The target is a putative bacterial pterin-4-alpha-carbinolamine dehydratase.

Target sequence: MTTELLSDEQIATALQDLPDWTRSGDEISRTVQAESFPAAIALVDRVAEAAERAGHHPDIDIRWRTVTFTLSTHSAGGLTGRDIDLARQIDELAR

Starting nanobody, numbered sequentially along the chain: QVQLQESGGGLVQAGGSLRLSCAASEHADSILLMGWFRQAPGKEREFVAAIYWSGGDTYYADSVKGRFTISRDNAKRTQYLQMSSLKPEDTAVYYCAALIRHSGGGSSYSALYWGQGTQVTVSS

Predicted starting complex, target first:
Amino acid sequence: MTTELLSDEQIATALQDLPDWTRSGDEISRTVQAESFPAAIALVDRVAEAAERAGHHPDIDIRWRTVTFTLSTHSAGGLTGRDIDLARQIDELAR
Amino acid sequence: QVQLQESGGGLVQAGGSLRLSCAASEHADSILLMGWFRQAPGKEREFVAAIYWSGGDTYYADSVKGRFTISRDNAKRTQYLQMSSLKPEDTAVYYCAALIRHSGGGSSYSALYWGQGTQVTVSS
């Protein structure tokens, strides 16, 4: 379990493997355009299940079939390995 | 803790109507979206209808368009599914779903919540 804040270098390294994710300050985010609104909801459902298993949850915004996931570890005041791990899981679910 | 309370299921003849309700507990201050999914025996759970809480935009599965109407009452934190012209194919357990944003201490996250389900049975 990786609850320590990541350095800027660690974050940059991790994001090399997460090209669809963008960093803004203490957050990373990805926007997914689903094929349809039902597909967007199905994606959110799968992500919610993964988040529950991880004990770590994204902020989710859904606008029609466009879904934005935002990750941060607010208790640590920034980005941790939990954010990176869940981002990878979201990528697998969004394929 | 968010809890969803469903009601309104039952047995109805084909061509009939039912109204489902689902209320979110007071701890669900930031409802983003509510809706319904259904699952018939031996089938995967499928989307039925949803309503975006801000603005009230609605979405429907093709199989229910024109027959089902989803609505909300912001003050009661309750969504409703009016089901009309019911067919035997509509028989399923109907699950209330809610996407809730939680905020506190300068942070936020979203979680998807499910009700326990209510049985709708449409006899031919």

All structures and binding outcomes here are computed predictions, not measurements.

What does p.Leu33Phe do in the nanobody's CDR1, where leucine rests against target Phe37? Predicted affinity decreases. The mutant has no reliable modelled pose, so the reason is unclear, though the ring may fit less well than leucine.

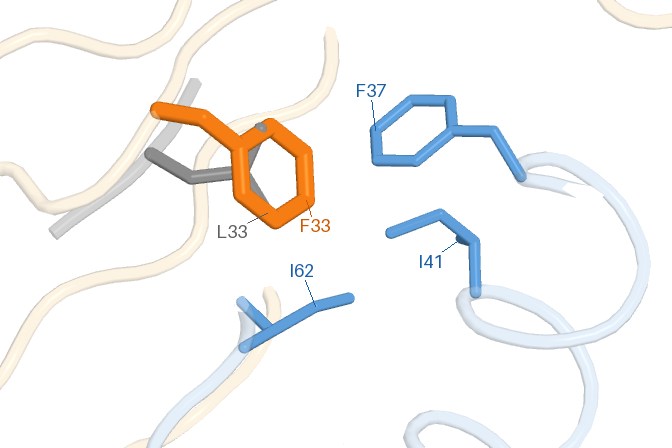
The p.Leu33Phe change beside target Phe37, Ile41 and Ile62, with the old side chain gray, the new one orange and target residues blue. Dashes in these pictures mark polar contacts in a single prediction; a bond that most other predictions lack is treated as absent in the text.

How about p.Tyr52Phe, which removes the hydroxyl from a CDR2 ring touching target Ile62? This brings a predicted gain and becomes the current lead. The ring now meets both Phe37 and Ile62 of the target, and binder Leu33 reaches target Ile41. This greasy patch probably prefers a fully nonpolar ring.

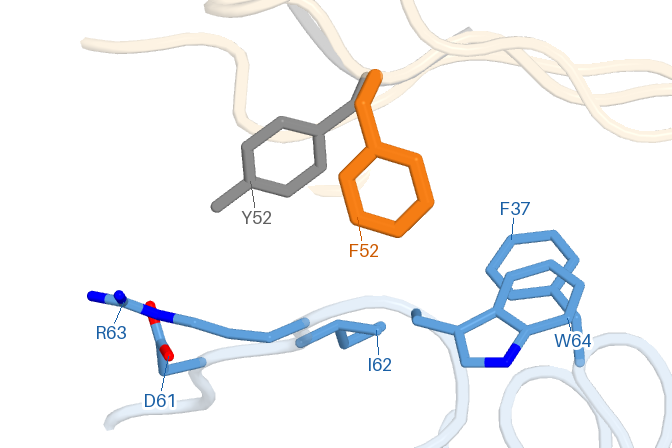
The p.Tyr52Phe change among target Phe37, Ile62 and Trp64.

CDR3's Ser110 hydrogen bonds to target Asp59 and to the backbone of Pro58 and Ile60. What happens with p.Ser110Gly? Predicted affinity decreases sharply, and no dependable pose emerges. Glycine lacks the hydroxyl and loosens the backbone, either of which could undo this anchor.

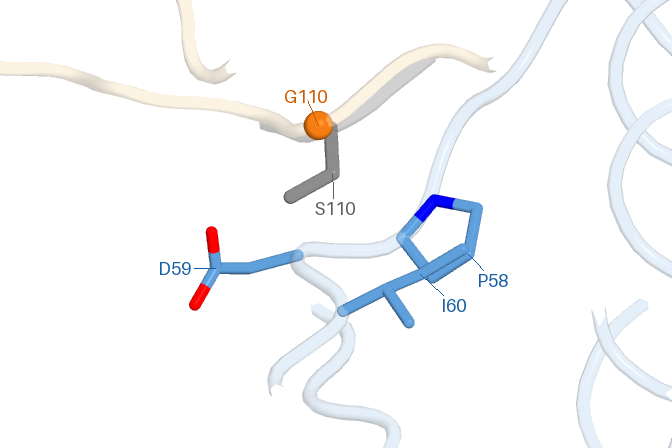
The p.Ser110Gly change overlaid on the lead's pose, near target Pro58, Asp59 and Ile60.

What comes of p.Ser108Arg, at a CDR3 serine that only grazes target Asp59 and His74? Predicted affinity increases, and the change is kept. Although binder Ser107 loses touch with His74, the arginine forms a salt bridge with Asp59, likely supplying the reach and positive charge this acidic surface favors.

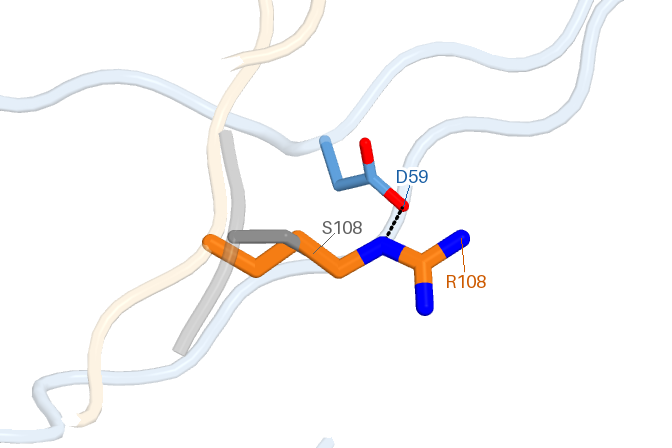
The p.Ser108Arg change beside target Asp59.

And p.Ser103Arg, at a CDR3 position with no lasting target contact? Predicted affinity is essentially unchanged, so the current lead stays. Binder Ser107 regains target His74, but the arginine finds no steady partner, which presumably leaves its charge little to do.

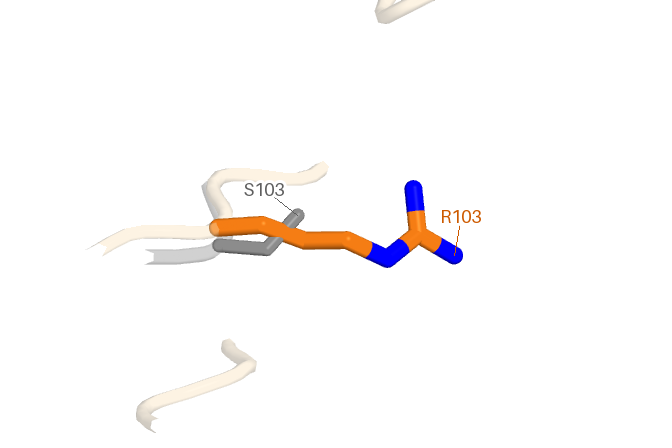
The p.Ser103Arg change, with no target residue close enough to draw.

How does p.Ser110Thr affect the serine's hydrogen bonds to target Pro58, Asp59 and Ile60? The prediction hardly moves, and serine is retained. Threonine makes all the same bonds, though binder Leu99 slips off Ile60. The site appears to tolerate an extra methyl when the hydroxyl remains.

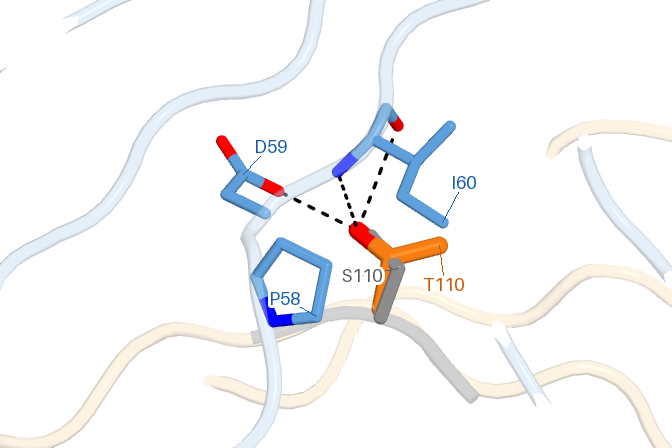
The p.Ser110Thr change against target Pro58, Asp59 and Ile60.

Binder Leu33 now leans on target Ile41, so what does p.Leu33Thr do? The result is a large predicted loss, without a trustworthy pose. Threonine may be too short and polar for these hydrophobic surroundings.

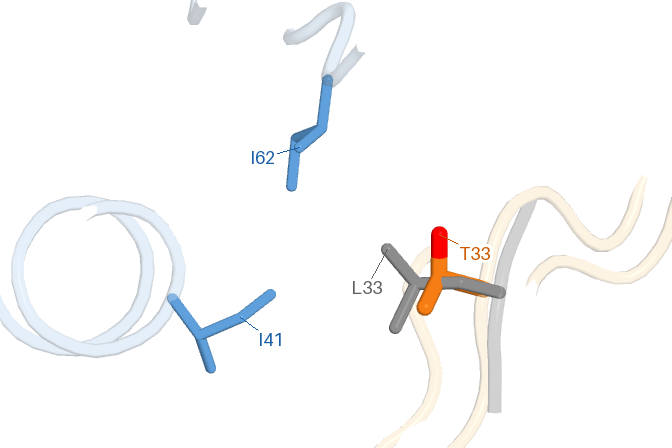
The p.Leu33Thr change near target Ile41 and Ile62.

What about p.Leu32His/p.Tyr59Gly/p.Ser103Arg together? In the binder, CDR1's Leu32 brushes target Ile60, CDR2's Tyr59 lies against target Phe37 and Trp64, and Ser103 has no steady contact. Predicted affinity increases greatly, and all three enter the current lead.

His32 hydrogen bonds to target Asp61 and the backbone of Ile62, while Gly59 keeps little of the tyrosine's contact and Arg103 stays unpaired. Binder Phe47, Phe52 and Leu99 pick up target Ile41, Trp64 and Val44, respectively, and Leu33 leaves Ile41. The histidine's bonds and the room freed by glycine are both plausible contributors, but neither is tested alone.

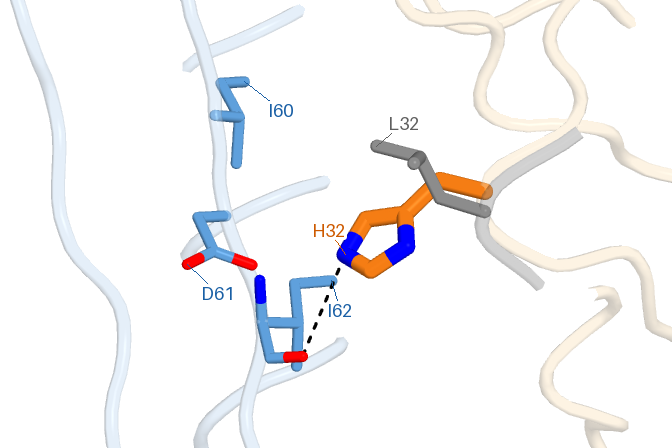
The p.Leu32His change beside target Ile60, Asp61 and Ile62.

Binder Arg108 now forms salt bridges with target Glu27 and Asp59, and its backbone bonds to His74. How does p.Arg108Tyr fare? Predicted affinity decreases steeply. Tyrosine merely lies against Asp59, and binder His32 and Arg101 lose some of their contacts with target Asp61 and Ile60. A neutral ring apparently cannot replace the charge pairing.

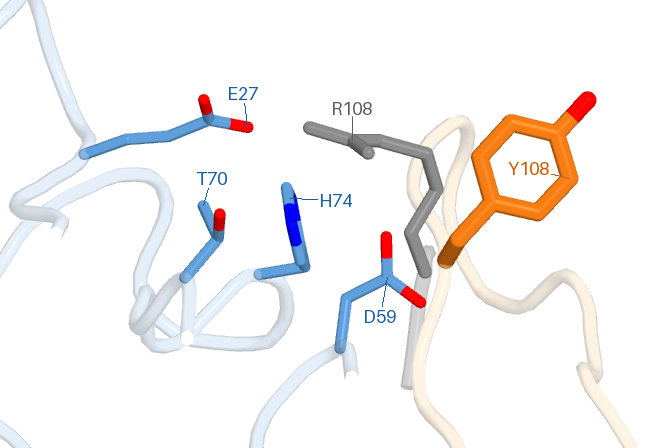
The p.Arg108Tyr change among target Glu27, Asp59, Thr70 and His74.

What follows from p.Tyr109Arg, where a CDR3 ring sits against target His57? There is a predicted loss. Arginine still touches His57, but binder Arg101 loses its salt bridge to Asp61, and the backbones of Gly106 and Arg108 release target His74. The ring may help hold the loop in position.

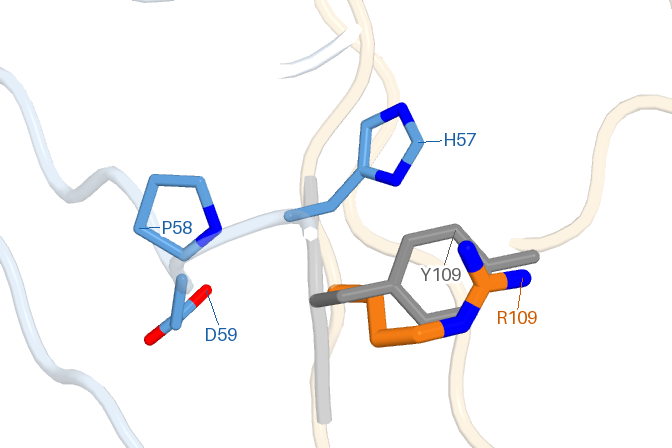
The p.Tyr109Arg change near target His57, Pro58 and Asp59.

What if p.Ser110Val replaces the serine bonded to target Pro58, Asp59 and Ile60? A large predicted loss follows. Valine touches only Ile60 and makes none of those hydrogen bonds, while binder His32 and Leu99 also lose contacts. Valine is shaped much like the tolerated threonine, which points to the missing hydroxyl as the cause.

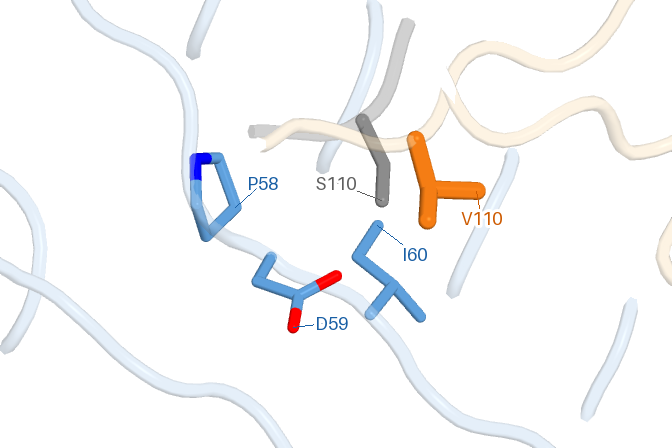
The p.Ser110Val change against target Pro58, Asp59 and Ile60.

How does p.Arg108Asn/p.Tyr109Trp/p.Ser110Tyr play out, replacing the CDR3 stretch that engages target Glu27, His74 and His57 through Ile60? Predicted affinity decreases markedly. The pose shifts: Asn108 hydrogen bonds to Asp59 and Ile60, Trp109 just skims Ile60, and Tyr110 reaches Val44, Ile60 and Ile62. The salt bridges from position 108 vanish, as does one between binder Arg45 and target Asp45. The new contacts seem a poor trade, though no single change can be blamed.

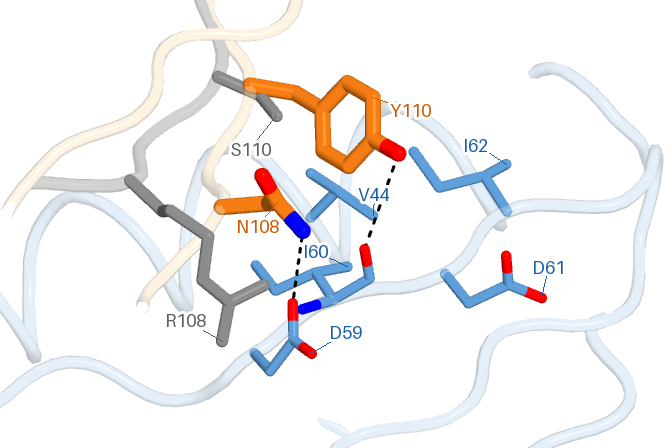
The p.Ser110Tyr and p.Arg108Asn changes near target Val44 and Asp59 through Ile62, with the old binder overlaid on the new pose.

What is the effect of p.His32Lys/p.Leu33Phe/p.Arg108Pro? In the current lead, His32 bonds to target Asp61 and Ile62, Leu33 touches Ile62, and Arg108 pairs with Glu27 and Asp59. The predicted loss is large. Lys32 forms a salt bridge with Asp61, and Phe33 meets target Phe37, Ile41 and Ile62, but Pro108 only touches His74. Losing the arginine's salt bridges and the histidine's backbone bond may outweigh the additions, though the changes cannot be separated.

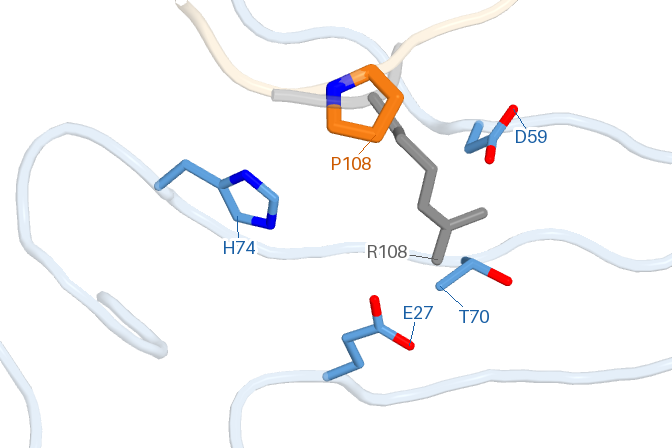
The p.Arg108Pro change among target Glu27, Asp59, Thr70 and His74.

With binder Leu33 resting on target Ile62, what does p.Leu33Gln bring? Predicted affinity decreases substantially, and the model settles on no convincing pose. A polar amide is probably ill suited to the nonpolar side chains here.

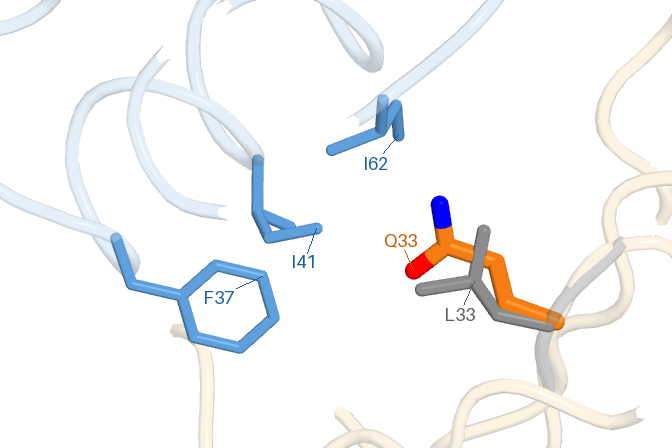
The p.Leu33Gln change overlaid on the lead's pose, near target Phe37, Ile41 and Ile62.

CDR3's Leu112 lies along a target helix at Asp45 and Ala48. How does p.Leu112Phe compare? It gives a predicted loss. Phenylalanine keeps both contacts and adds Val44, so the contacts alone do not explain the result.

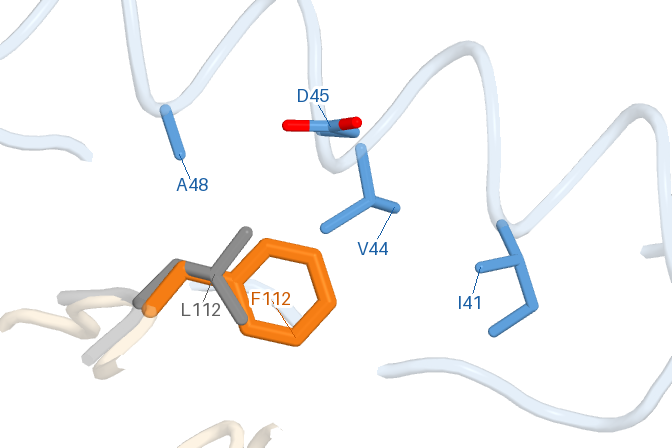
The p.Leu112Phe change beside target Ile41, Val44, Asp45 and Ala48.

What does p.Leu33Pro do to the leucine against target Ile62? Again the predicted loss is large and the pose uncertain. Proline has less reach and constrains the backbone, which may distort CDR1.

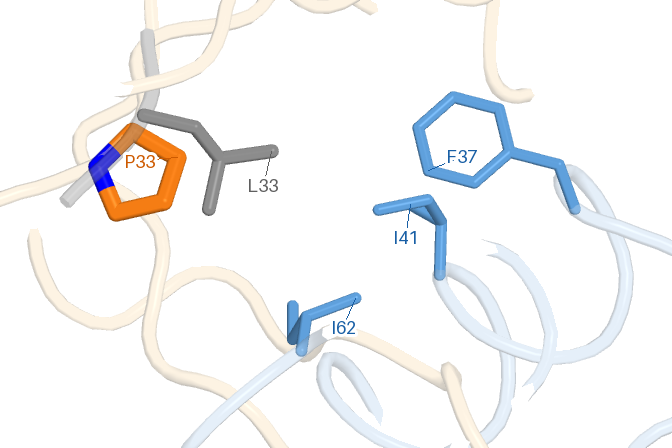
The p.Leu33Pro change overlaid on the lead's pose, near target Phe37, Ile41 and Ile62.

And p.Tyr109Asp, which puts an acid in place of the ring against target His57? Predicted affinity decreases. Aspartate still touches His57, but binder Arg108 loses both salt bridges and Gly106 its bond to target His74. Since either charge at position 109 disturbs neighboring contacts, the ring itself probably matters.

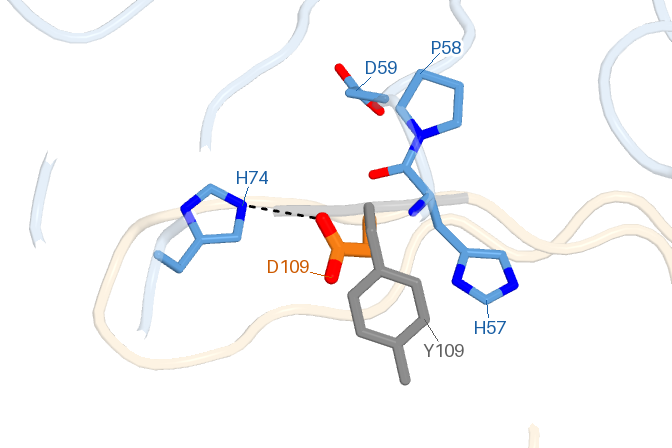
The p.Tyr109Asp change near target His57, Pro58, Asp59 and His74.

The best design overall carries p.Leu32His/p.Tyr52Phe/p.Tyr59Gly/p.Ser103Arg/p.Ser108Arg, with a confidently modelled interface and a large predicted gain over the start.

Final sequence: QVQLQESGGGLVQAGGSLRLSCAASEHADSIHLMGWFRQAPGKEREFVAAIFWSGGDTGYADSVKGRFTISRDNAKRTQYLQMSSLKPEDTAVYYCAALIRHRGGGSRYSALYWGQGTQVTVSS

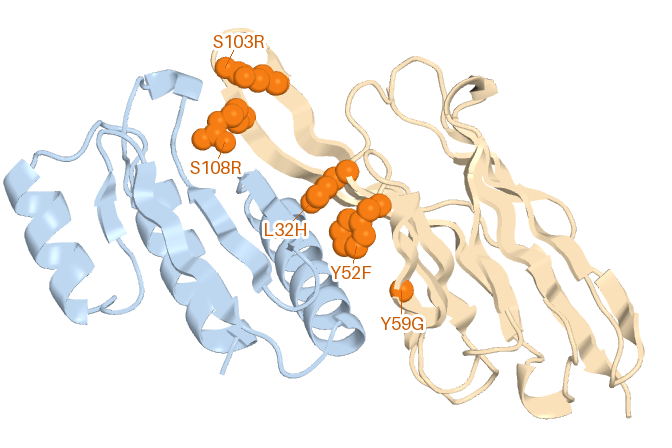
The final complex, with the target pale blue, the binder pale orange and the side chains that differ from the start as orange spheres.

The predictions favor a binder that covers this target's hydrophobic patch and pairs with the acids beside it. Target Phe37, Ile41, Val44, Ile60, Ile62 and Trp64 take nonpolar partners, including binder Leu33, Phe52, Leu99 and the framework's Phe37 and Phe47. Target Glu27, Asp59 and Asp61 are met by binder Arg101 and Arg108, and Asp45 by Arg45.

Along target Pro58 through Ile62, the models favor hydrogen bonds that include the backbone, supplied by a small hydroxyl residue at binder position 110 and by His32. They also prefer tyrosine at 109, against target His57, and leucine at 112, against the helix. They disfavor losing the hydroxyl at 110 or the arginine at 108, putting a charge at 109, enlarging Leu112 to phenylalanine, and every replacement tried for Leu33.